The surface that this binder covered was an exposed beta strand and the aromatic-rich patches on either side of it, on a MAM domain-containing protein from oysters (Ostreidae). The binder was an 85-residue minibinder. All structures and outcomes here were computed, so every change in binding is a prediction that nobody measured.

Target sequence: MLEFVLQSYFGIGPSQGSYYAVFTSSSTTQQYAFLVAEAYLPEFSVRVTFDYTTYGTGKVYFSYGQGETTRYTSLFNSSGDNKVWKTASATIPAGKKSFYYFTGYAGGNGFGVVAIDNVRVTQL

Starting binder: MRITKVEAIGARLLDTTRLDDGTLVARVRLDPDKALRARDFFPDGGRWYVVTFDFEDDDDDDDDELDVEISYDPDENTLTFRFRR

Predicted complex (target, then binder):
Amino acid sequence: MLEFVLQSYFGIGPSQGSYYAVFTSSSTTQQYAFLVAEAYLPEFSVRVTFDYTTYGTGKVYFSYGQGETTRYTSLFNSSGDNKVWKTASATIPAGKKSFYYFTGYAGGNGFGVVAIDNVRVTQL
Amino acid sequence: MRITKVEAIGARLLDTTRLDDGTLVARVRLDPDKALRARDFFPDGGRWYVVTFDFEDDDDDDDDELDVEISYDPDENTLTFRFRR
């Protein structure tokens, strides 16, 4: 389940502002959540910077694609962050029809959390 | 491996299928009117969509290496997810 939350969830509050994206699962099945931005990025190169944390079985990925039939490219992943907010950035090269998304994995063999906040894009 | 549940925010599942090579395909129609607007943590004016998949896996050799490919068709306003292991 992906939610925007004003207050702490499982001891995790937003890293910035009043809201953050959180995905959790305690399912015995593997669960994947994709948070996909609608708008294409500008065609110049950009840096995407974001705050993240994970807990338990949670694992977060950051990926992008370009073009009409796009294989995603994973630029970042993390797990075992133990509810500590961290900041990462990744560079998306100049290209047409660039889009990016986050993937959260949780569940399978225990409770997991993925949290994302403070996403910003800057021109390179 | 197989998809046992799909949930979405701002989108609707159209169908799921399995190709002969074992690839799982899910097609999802986007609805911008129901998309998320994340004022506080994403760039202003952005719309975001969430698609969540549950997978049942009979053999758990490598559950963190699911290969996924996402494509977007703007004419049909449809995302296609292709999953392989």
């Amino acid at each position: 389940m992906l939610e925007f939350v004003l207050q702490s969830y499982f001891g995790i509050g937003p890293s910035q502002g009043s809201y953050y994206a959180v995905f959790t699962s305690s399912s015995t099945t593997q669960q994947y959540a994709f948070l996909v931005a609608e708008a294409y990025l500008p065609e110049f190169s950009v840096r995407v910077t974001f705050d993240y944390t994970t807990y338990g079985t949670g694992k977060v990925y950051f990926s992008y694609g370009q073009g009409e039939t796009t294989r995603y490219t994973s630029l970042f992943n993390s797990s075992g962050d133990n509810k500590v907010w961290k900041t990462a950035s990744a560079t998306i090269p100049a290209g047409k029809k660039s889009f990016y998304y986050f993937t959260g994995y949780a569940g399978g063999n225990g409770f997991g959390v993925v949290a994302i906040d403070n996403v910003r894009v800057t021109q390179l | 491996m197989r998809i046992t549940k799909v949930e979405a925010i701002g989108a609707r599942l159209l169908d799921t299928t399995r190709l002969d090579d074992g690839t799982l395909v899910a097609r999802v129609r986007l609805d911008p009117d129901k998309a998320l607007r994340a004022r506080d943590f994403f760039p202003d004016g952005g719309r975001w969509y969430v698609v969540t998949f549950d997978f049942e896996d009979d053999d758990d050799d490598d559950d963190d290496e699911l290969d996924v490919e996402i494509s977007y068709d703007p004419d049909e306003n449809t995302l296609t997810f292709r999953f392989r292991r």

In the starting model, binder residues 47 to 55 ran antiparallel to target residues 30 to 38, joined by backbone hydrogen bonds. On one side, the binder's Phe41, Phe42 and Trp48 met a patch including the target's Phe4, Leu35, Tyr100 and Val119. On the other, several hydrophobic binder side chains gathered around the target's Tyr32 and Phe34.

The first trial, F42V, left predicted binding about the same. The binder's loop residue Phe42 had rested against the target's Leu35 and Val119, whereas valine only grazed Val119. The large ring seemed dispensable, but the starting design remained the running best.

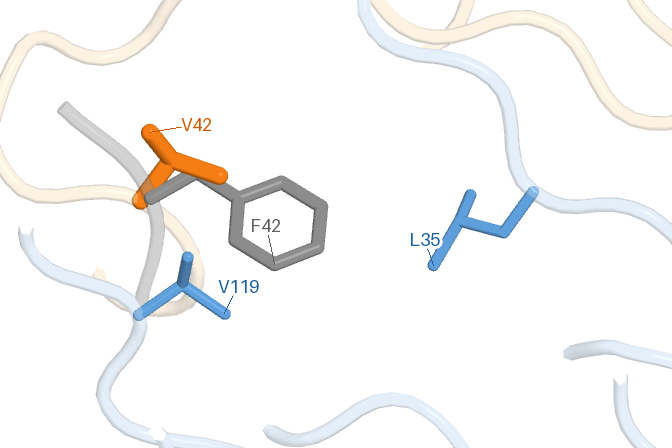
F42V near the target's Leu35 and Val119, with the old side chain in gray, the new one in orange and target residues in blue. Dashes in these pictures mark polar contacts in a single prediction; the description keeps to bonds found in a majority of the models.

Combining I9A, D54P, D67A and E69D gave a far poorer predicted binder. Binder position 9 had no lasting target contact either way. Pro54 lost the hydrogen bond and packing that Asp54 had with the target's Gln31, Ala67 met the target's Tyr32, and Asp69 traded the target's Thr70 for Tyr72. The binder also moved, its Arg47 backbone pairing with the target's Val36 instead of Glu38. Proline fits poorly within a strand and is a plausible culprit, though it was not tested alone.

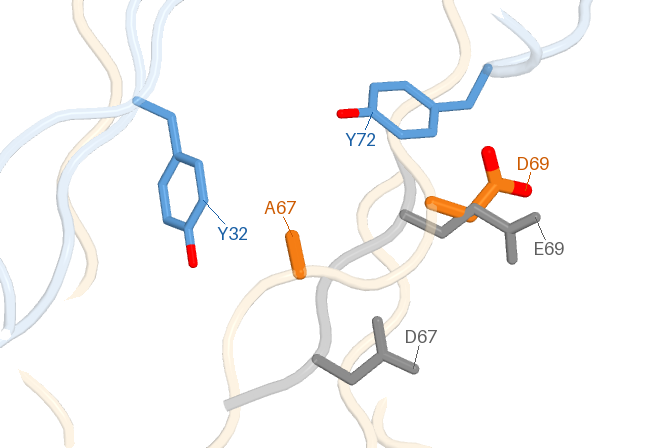
E69D and D67A with the target's Tyr32 and Tyr72, the old binder overlaid on the new pose.

With I9M, D40L, F42W and D60I together, the design was predicted to bind worse. Met9 stayed clear of the target. In the binder's loops, Leu40 added the target's Tyr20 to its Tyr19 contact, Trp42 lay against Arg120, both formed backbone hydrogen bonds with Val119, and Ile60 reached Gln30. However, the binder's Phe41 lost the target's Ala21 and Asp117. The bulkier neighbours may have displaced it.

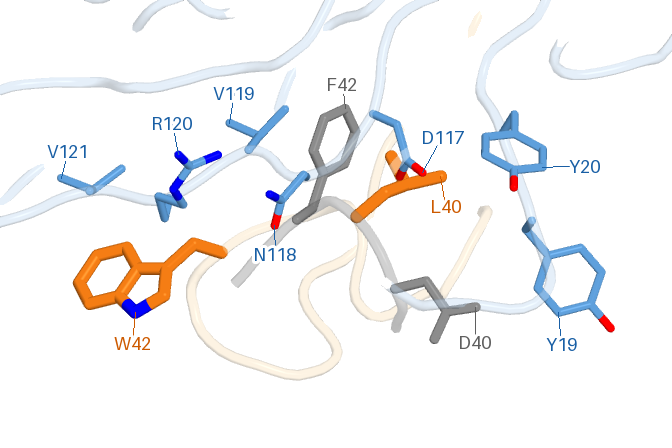
D40L and F42W with the target's Tyr19, Tyr20 and Asp117 to Val121, the old binder overlaid on the new pose.

P43M made no real difference to predicted binding. Methionine in this binder loop settled against the target's Val119, which proline had only brushed. Elsewhere, gains and losses were mixed, including a lost contact between the binder's Phe41 and the target's Asp117. The replacement was not kept.

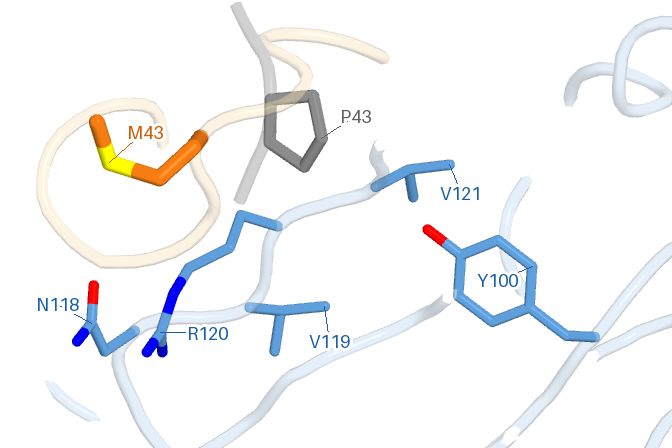
P43M beside the target's Tyr100 and Asn118 to Val121.

The F53W variant was predicted to bind far worse. In the binder's pairing strand, both rings lay against the target's Phe34, and both residues kept the backbone hydrogen bond with its Tyr32. The contacts therefore did not explain the drop. Perhaps the larger indole fitted badly among the other side chains crowded around that target phenylalanine.

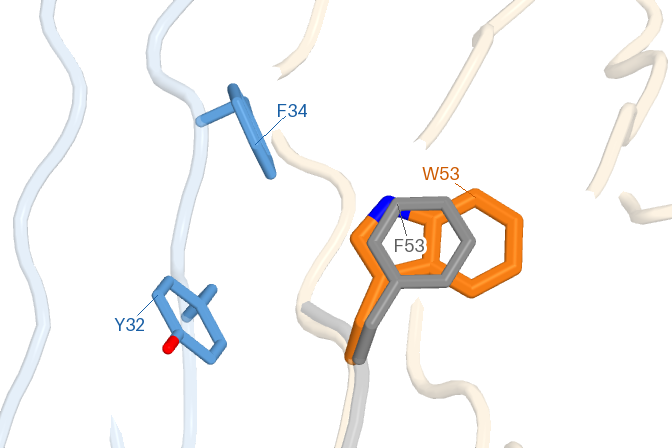
F53W with the target's Tyr32 and Phe34.

L66W also produced a poorer predicted binder. Tryptophan in this binder loop touched the target's Tyr32, as leucine had. Nearby, the binder's Asp57 gained the target's Thr29, but its Phe55 lost the backbone hydrogen bond with Gln30. The extra bulk may have loosened that end of the strand pairing.

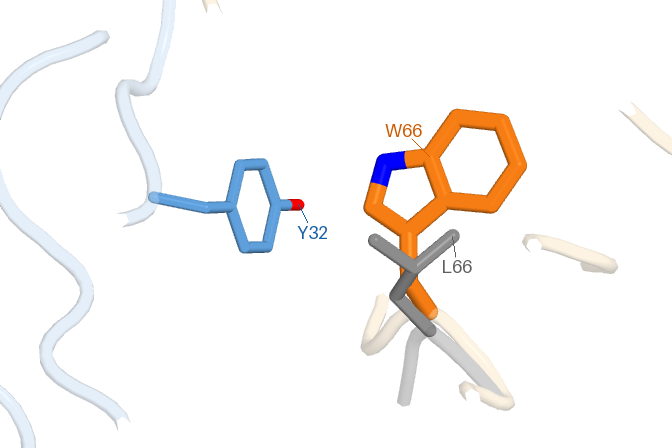
L66W beside the target's Tyr32.

The next trial, R47L, Y49A, D57G and F81Y, was predicted to bind worse than the running best. The binder's Arg47 salt bridge and Tyr49 packing with the target's Glu38 disappeared, and the pairing slid by two residues: Leu47 now bonded to the target's Val36, and Ala49 to Phe34. Binder residue 81 moved from the target's Phe34 to Tyr32, while Gly57 lost a faint touch with Gln30. The slipped register may have mattered, but no single replacement could be blamed.

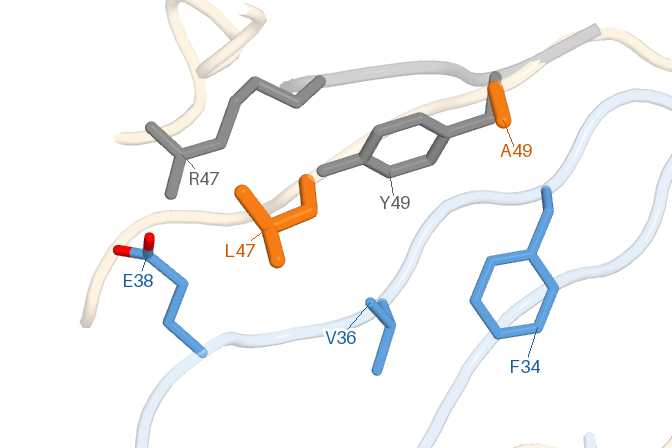
R47L and Y49A with the target's Phe34, Val36 and Glu38, the old binder overlaid on the new pose.

Predicted binding was essentially unchanged by D40S. Serine in the binder's loop touched the target's Tyr19 just as aspartate had, and the binder's Phe42 picked up the target's Tyr100. The negative charge appeared to contribute little, and the starting design stayed in place.

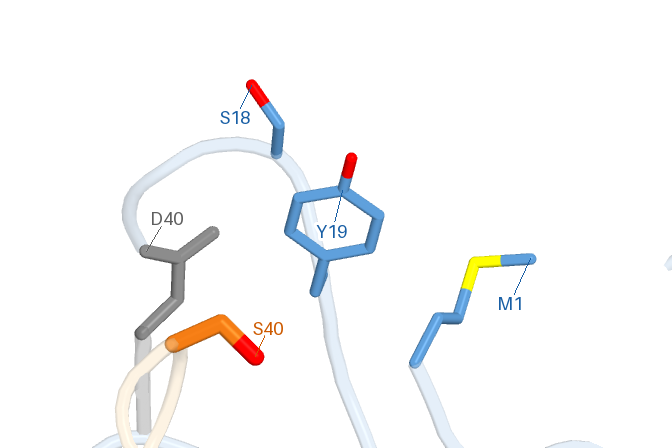
D40S near the target's Met1, Ser18 and Tyr19.

I70L yielded a better predicted binder and became the running best. Ile70, on the binder strand next in sequence after the pairing strand, had touched the target's Phe34 and Tyr101. Leucine kept Tyr101, exchanged Phe34 for Phe99 and added a backbone hydrogen bond to the target's Thr70. The binder's Glu65 also reached the target's Lys59. Leucine is the same size as isoleucine but branches farther from the backbone, a shape that may have suited this aromatic patch.

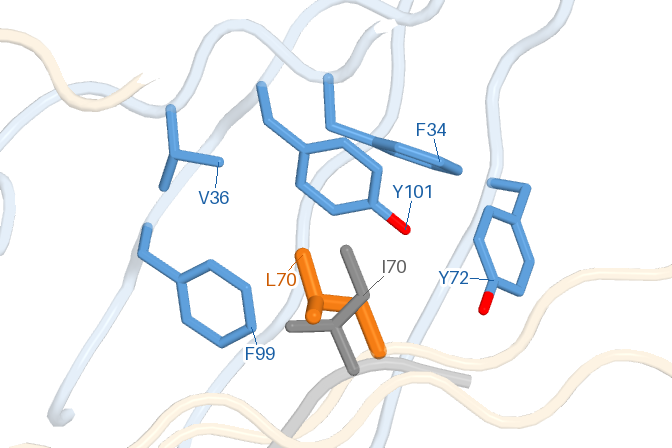
I70L among the target's Phe34, Val36, Tyr72, Phe99 and Tyr101.

Adding P74E to that design left it predicted to bind about as well as before. The binder's loop proline had hardly reached the target's Tyr40, while glutamate lay against it and formed a salt bridge with Lys97. Exposed ion pairs often gain little over contact with water, which could explain the result. Proline was retained.

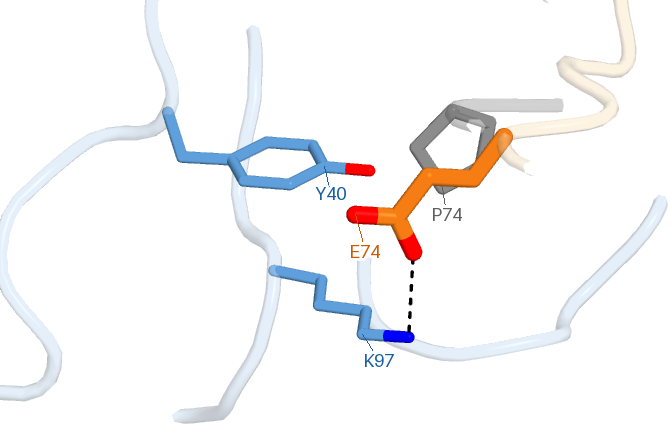
P74E with the target's Tyr40 and Lys97.

P43A, R47V, L66I and L70M together were neither better nor worse in predicted binding. The binder's Ala43 kept the target's Val119 but lost Arg120. Val47 gave up the salt bridge with the target's Glu38 while preserving the backbone pairing. Ile66 still touched the target's Tyr32, without leucine's backbone hydrogen bond, and Met70 added Val36 to Phe99 and Tyr101 while losing the bond to Thr70. The set was not kept, but it suggested that the salt bridge was not essential.

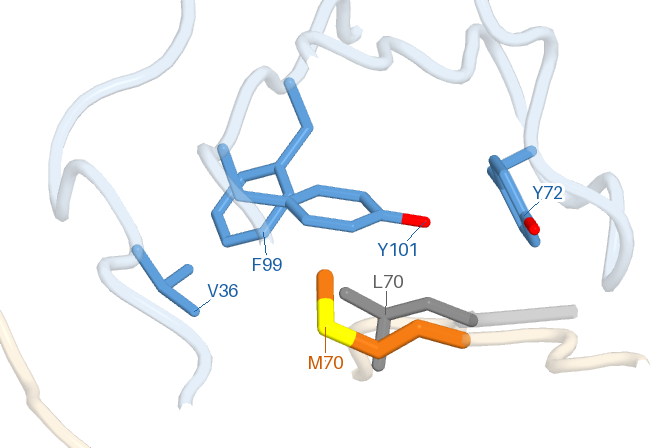
L70M among the target's Val36, Tyr72, Phe99 and Tyr101.

The design carrying G46R, W48Y, F55I and D57L was predicted to bind better, and all four replacements were carried forward. The binder's Gly46 had only skimmed the target's Glu38, whereas arginine hydrogen-bonded to the backbone of Ala39 and lay against Tyr100. Tyr48 lost tryptophan's contacts with the target's Phe102 and Val119, but kept Leu35, Val36, Ala37 and Tyr100 and gained a hydrogen bond to Tyr100. Ile55 preserved phenylalanine's contacts with the target's Gln30 and Tyr32, and Leu57 reached Gln30 where aspartate had no stable partner. Both ends of the pairing may have been held more firmly, although the credit could not be divided.

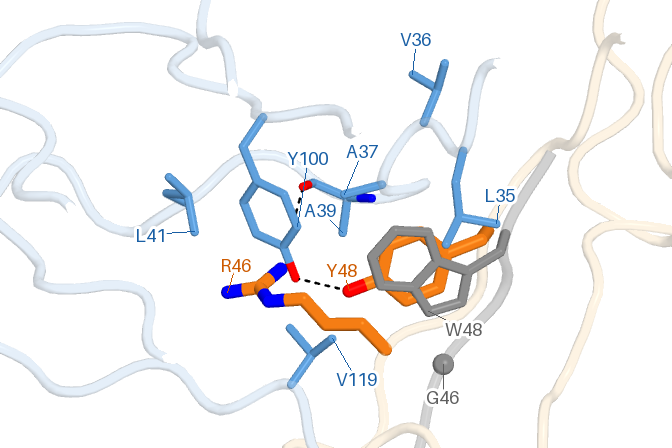
W48Y and G46R with the target's Leu35, Val36, Ala37, Ala39, Leu41, Tyr100 and Val119.

On this new running best, V68T had little effect on predicted binding. Threonine has nearly the shape of valine, and from its binder strand it touched the same target residues, Tyr32 and Phe34. The hydroxyl was tolerated without evident benefit, so valine stayed.

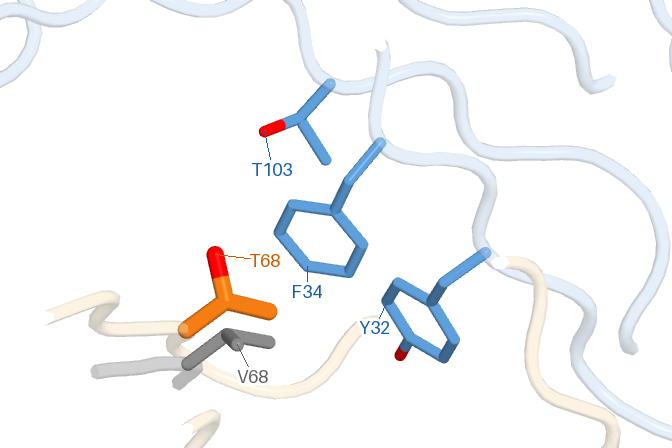
V68T with the target's Tyr32, Phe34 and Thr103.

R39K, R47Q, L66I and P74D gave a comparable predicted binder and were not adopted. Binder position 39 remained out of steady contact. Gln47 kept only the backbone bond with the target's Glu38, and Ile66 again touched Tyr32 without the hydrogen bond. Asp74 bonded to the target's Tyr40 and Lys97 but sat near the like charge of its Glu68. The binder's Asp63 and Asp64 also lost their bonds to the target's Gln30, so gains and losses may have cancelled.

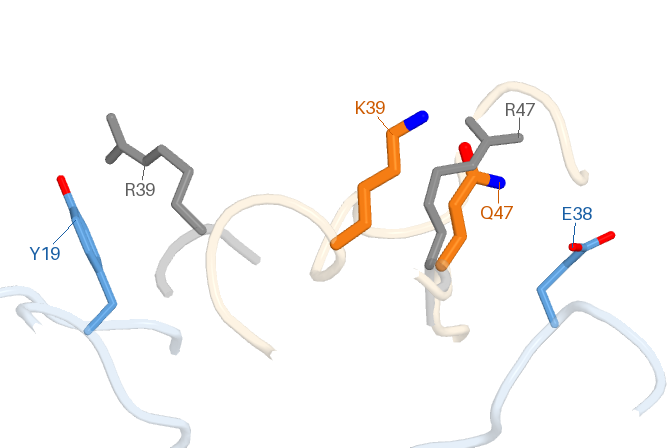
R47Q and R39K near the target's Tyr19 and Glu38.

With Y72W, the design was predicted to bind much as before. The binder's strand residue kept its contact with the target's Tyr40 and extended to Phe99. There seemed to be room for a larger ring here, but no advantage in it, and tyrosine remained.

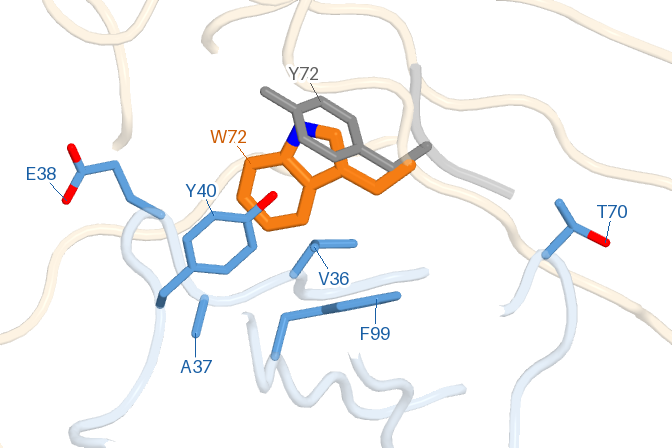
Y72W near the target's Val36, Ala37, Glu38, Tyr40, Thr70 and Phe99.

F41Y likewise left predicted binding level with the running best. Tyrosine in the binder's loop held on to the target's Phe4 but exchanged Tyr20 and Ala21 for Tyr19, while the binder's Phe42 also reached Phe4. The loop apparently adjusted around the hydroxyl, and the replacement was not kept.

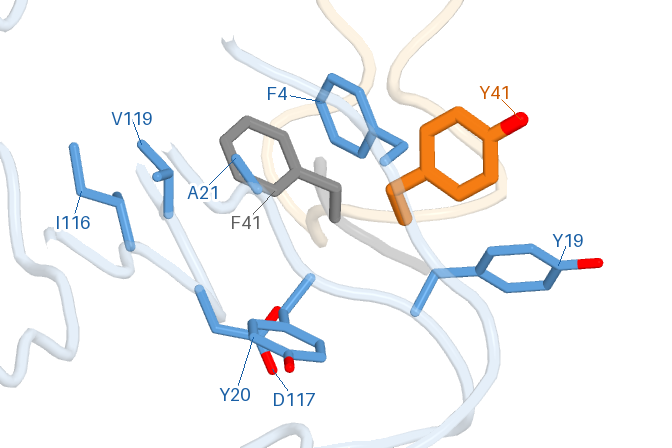
F41Y with the target's Phe4, Tyr19, Tyr20, Ala21, Ile116, Asp117 and Val119.

The best design overall carried G46R, W48Y, F55I, D57L and I70L. It was a better predicted binder than the start, and its interface was modelled with confidence.

Final binder: MRITKVEAIGARLLDTTRLDDGTLVARVRLDPDKALRARDFFPDGRRYYVVTFDIELDDDDDDDELDVELSYDPDENTLTFRFRR

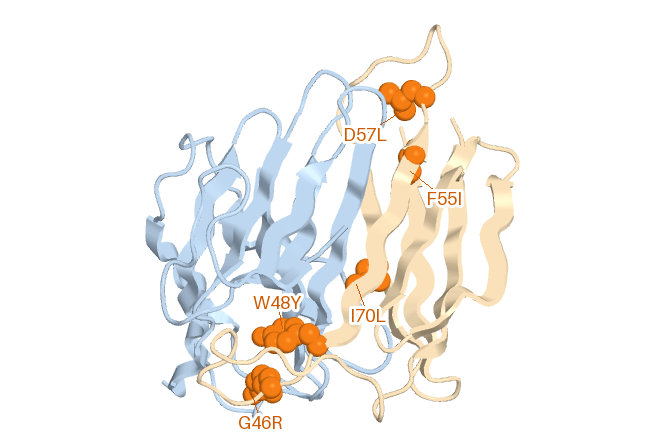
The final complex, with the target in pale blue, the binder in pale orange and side chains that differ from the start as orange spheres.

For this target, the predictions favored a binder strand paired in register with the target's Gln30 to Glu38, through backbone bonds at binder positions 47, 49, 51, 53 and 55. Around the target's Tyr32, Phe34 and Tyr101, they favored hydrophobic side chains of the right size: phenylalanine at binder position 53, leucine or isoleucine at 66, and leucine at 70. Across the strand, an aromatic at binder position 41 covered the target's Phe4. Arg46 and Tyr48 against the target's Tyr100, with Ile55 and Leu57 near its Gln30, were favored as a group.

The predictions argued against tryptophan at binder positions 53 and 66, and against the combinations that put proline in the pairing strand, stripped side chains 47 and 49 together, or enlarged both 40 and 42. Extra hydrophobic contact at 43 or 72 and a salt bridge from 74 brought no predicted gain, so fit along the paired strand and its neighbouring aromatics appeared to matter more than added contacts at the rim.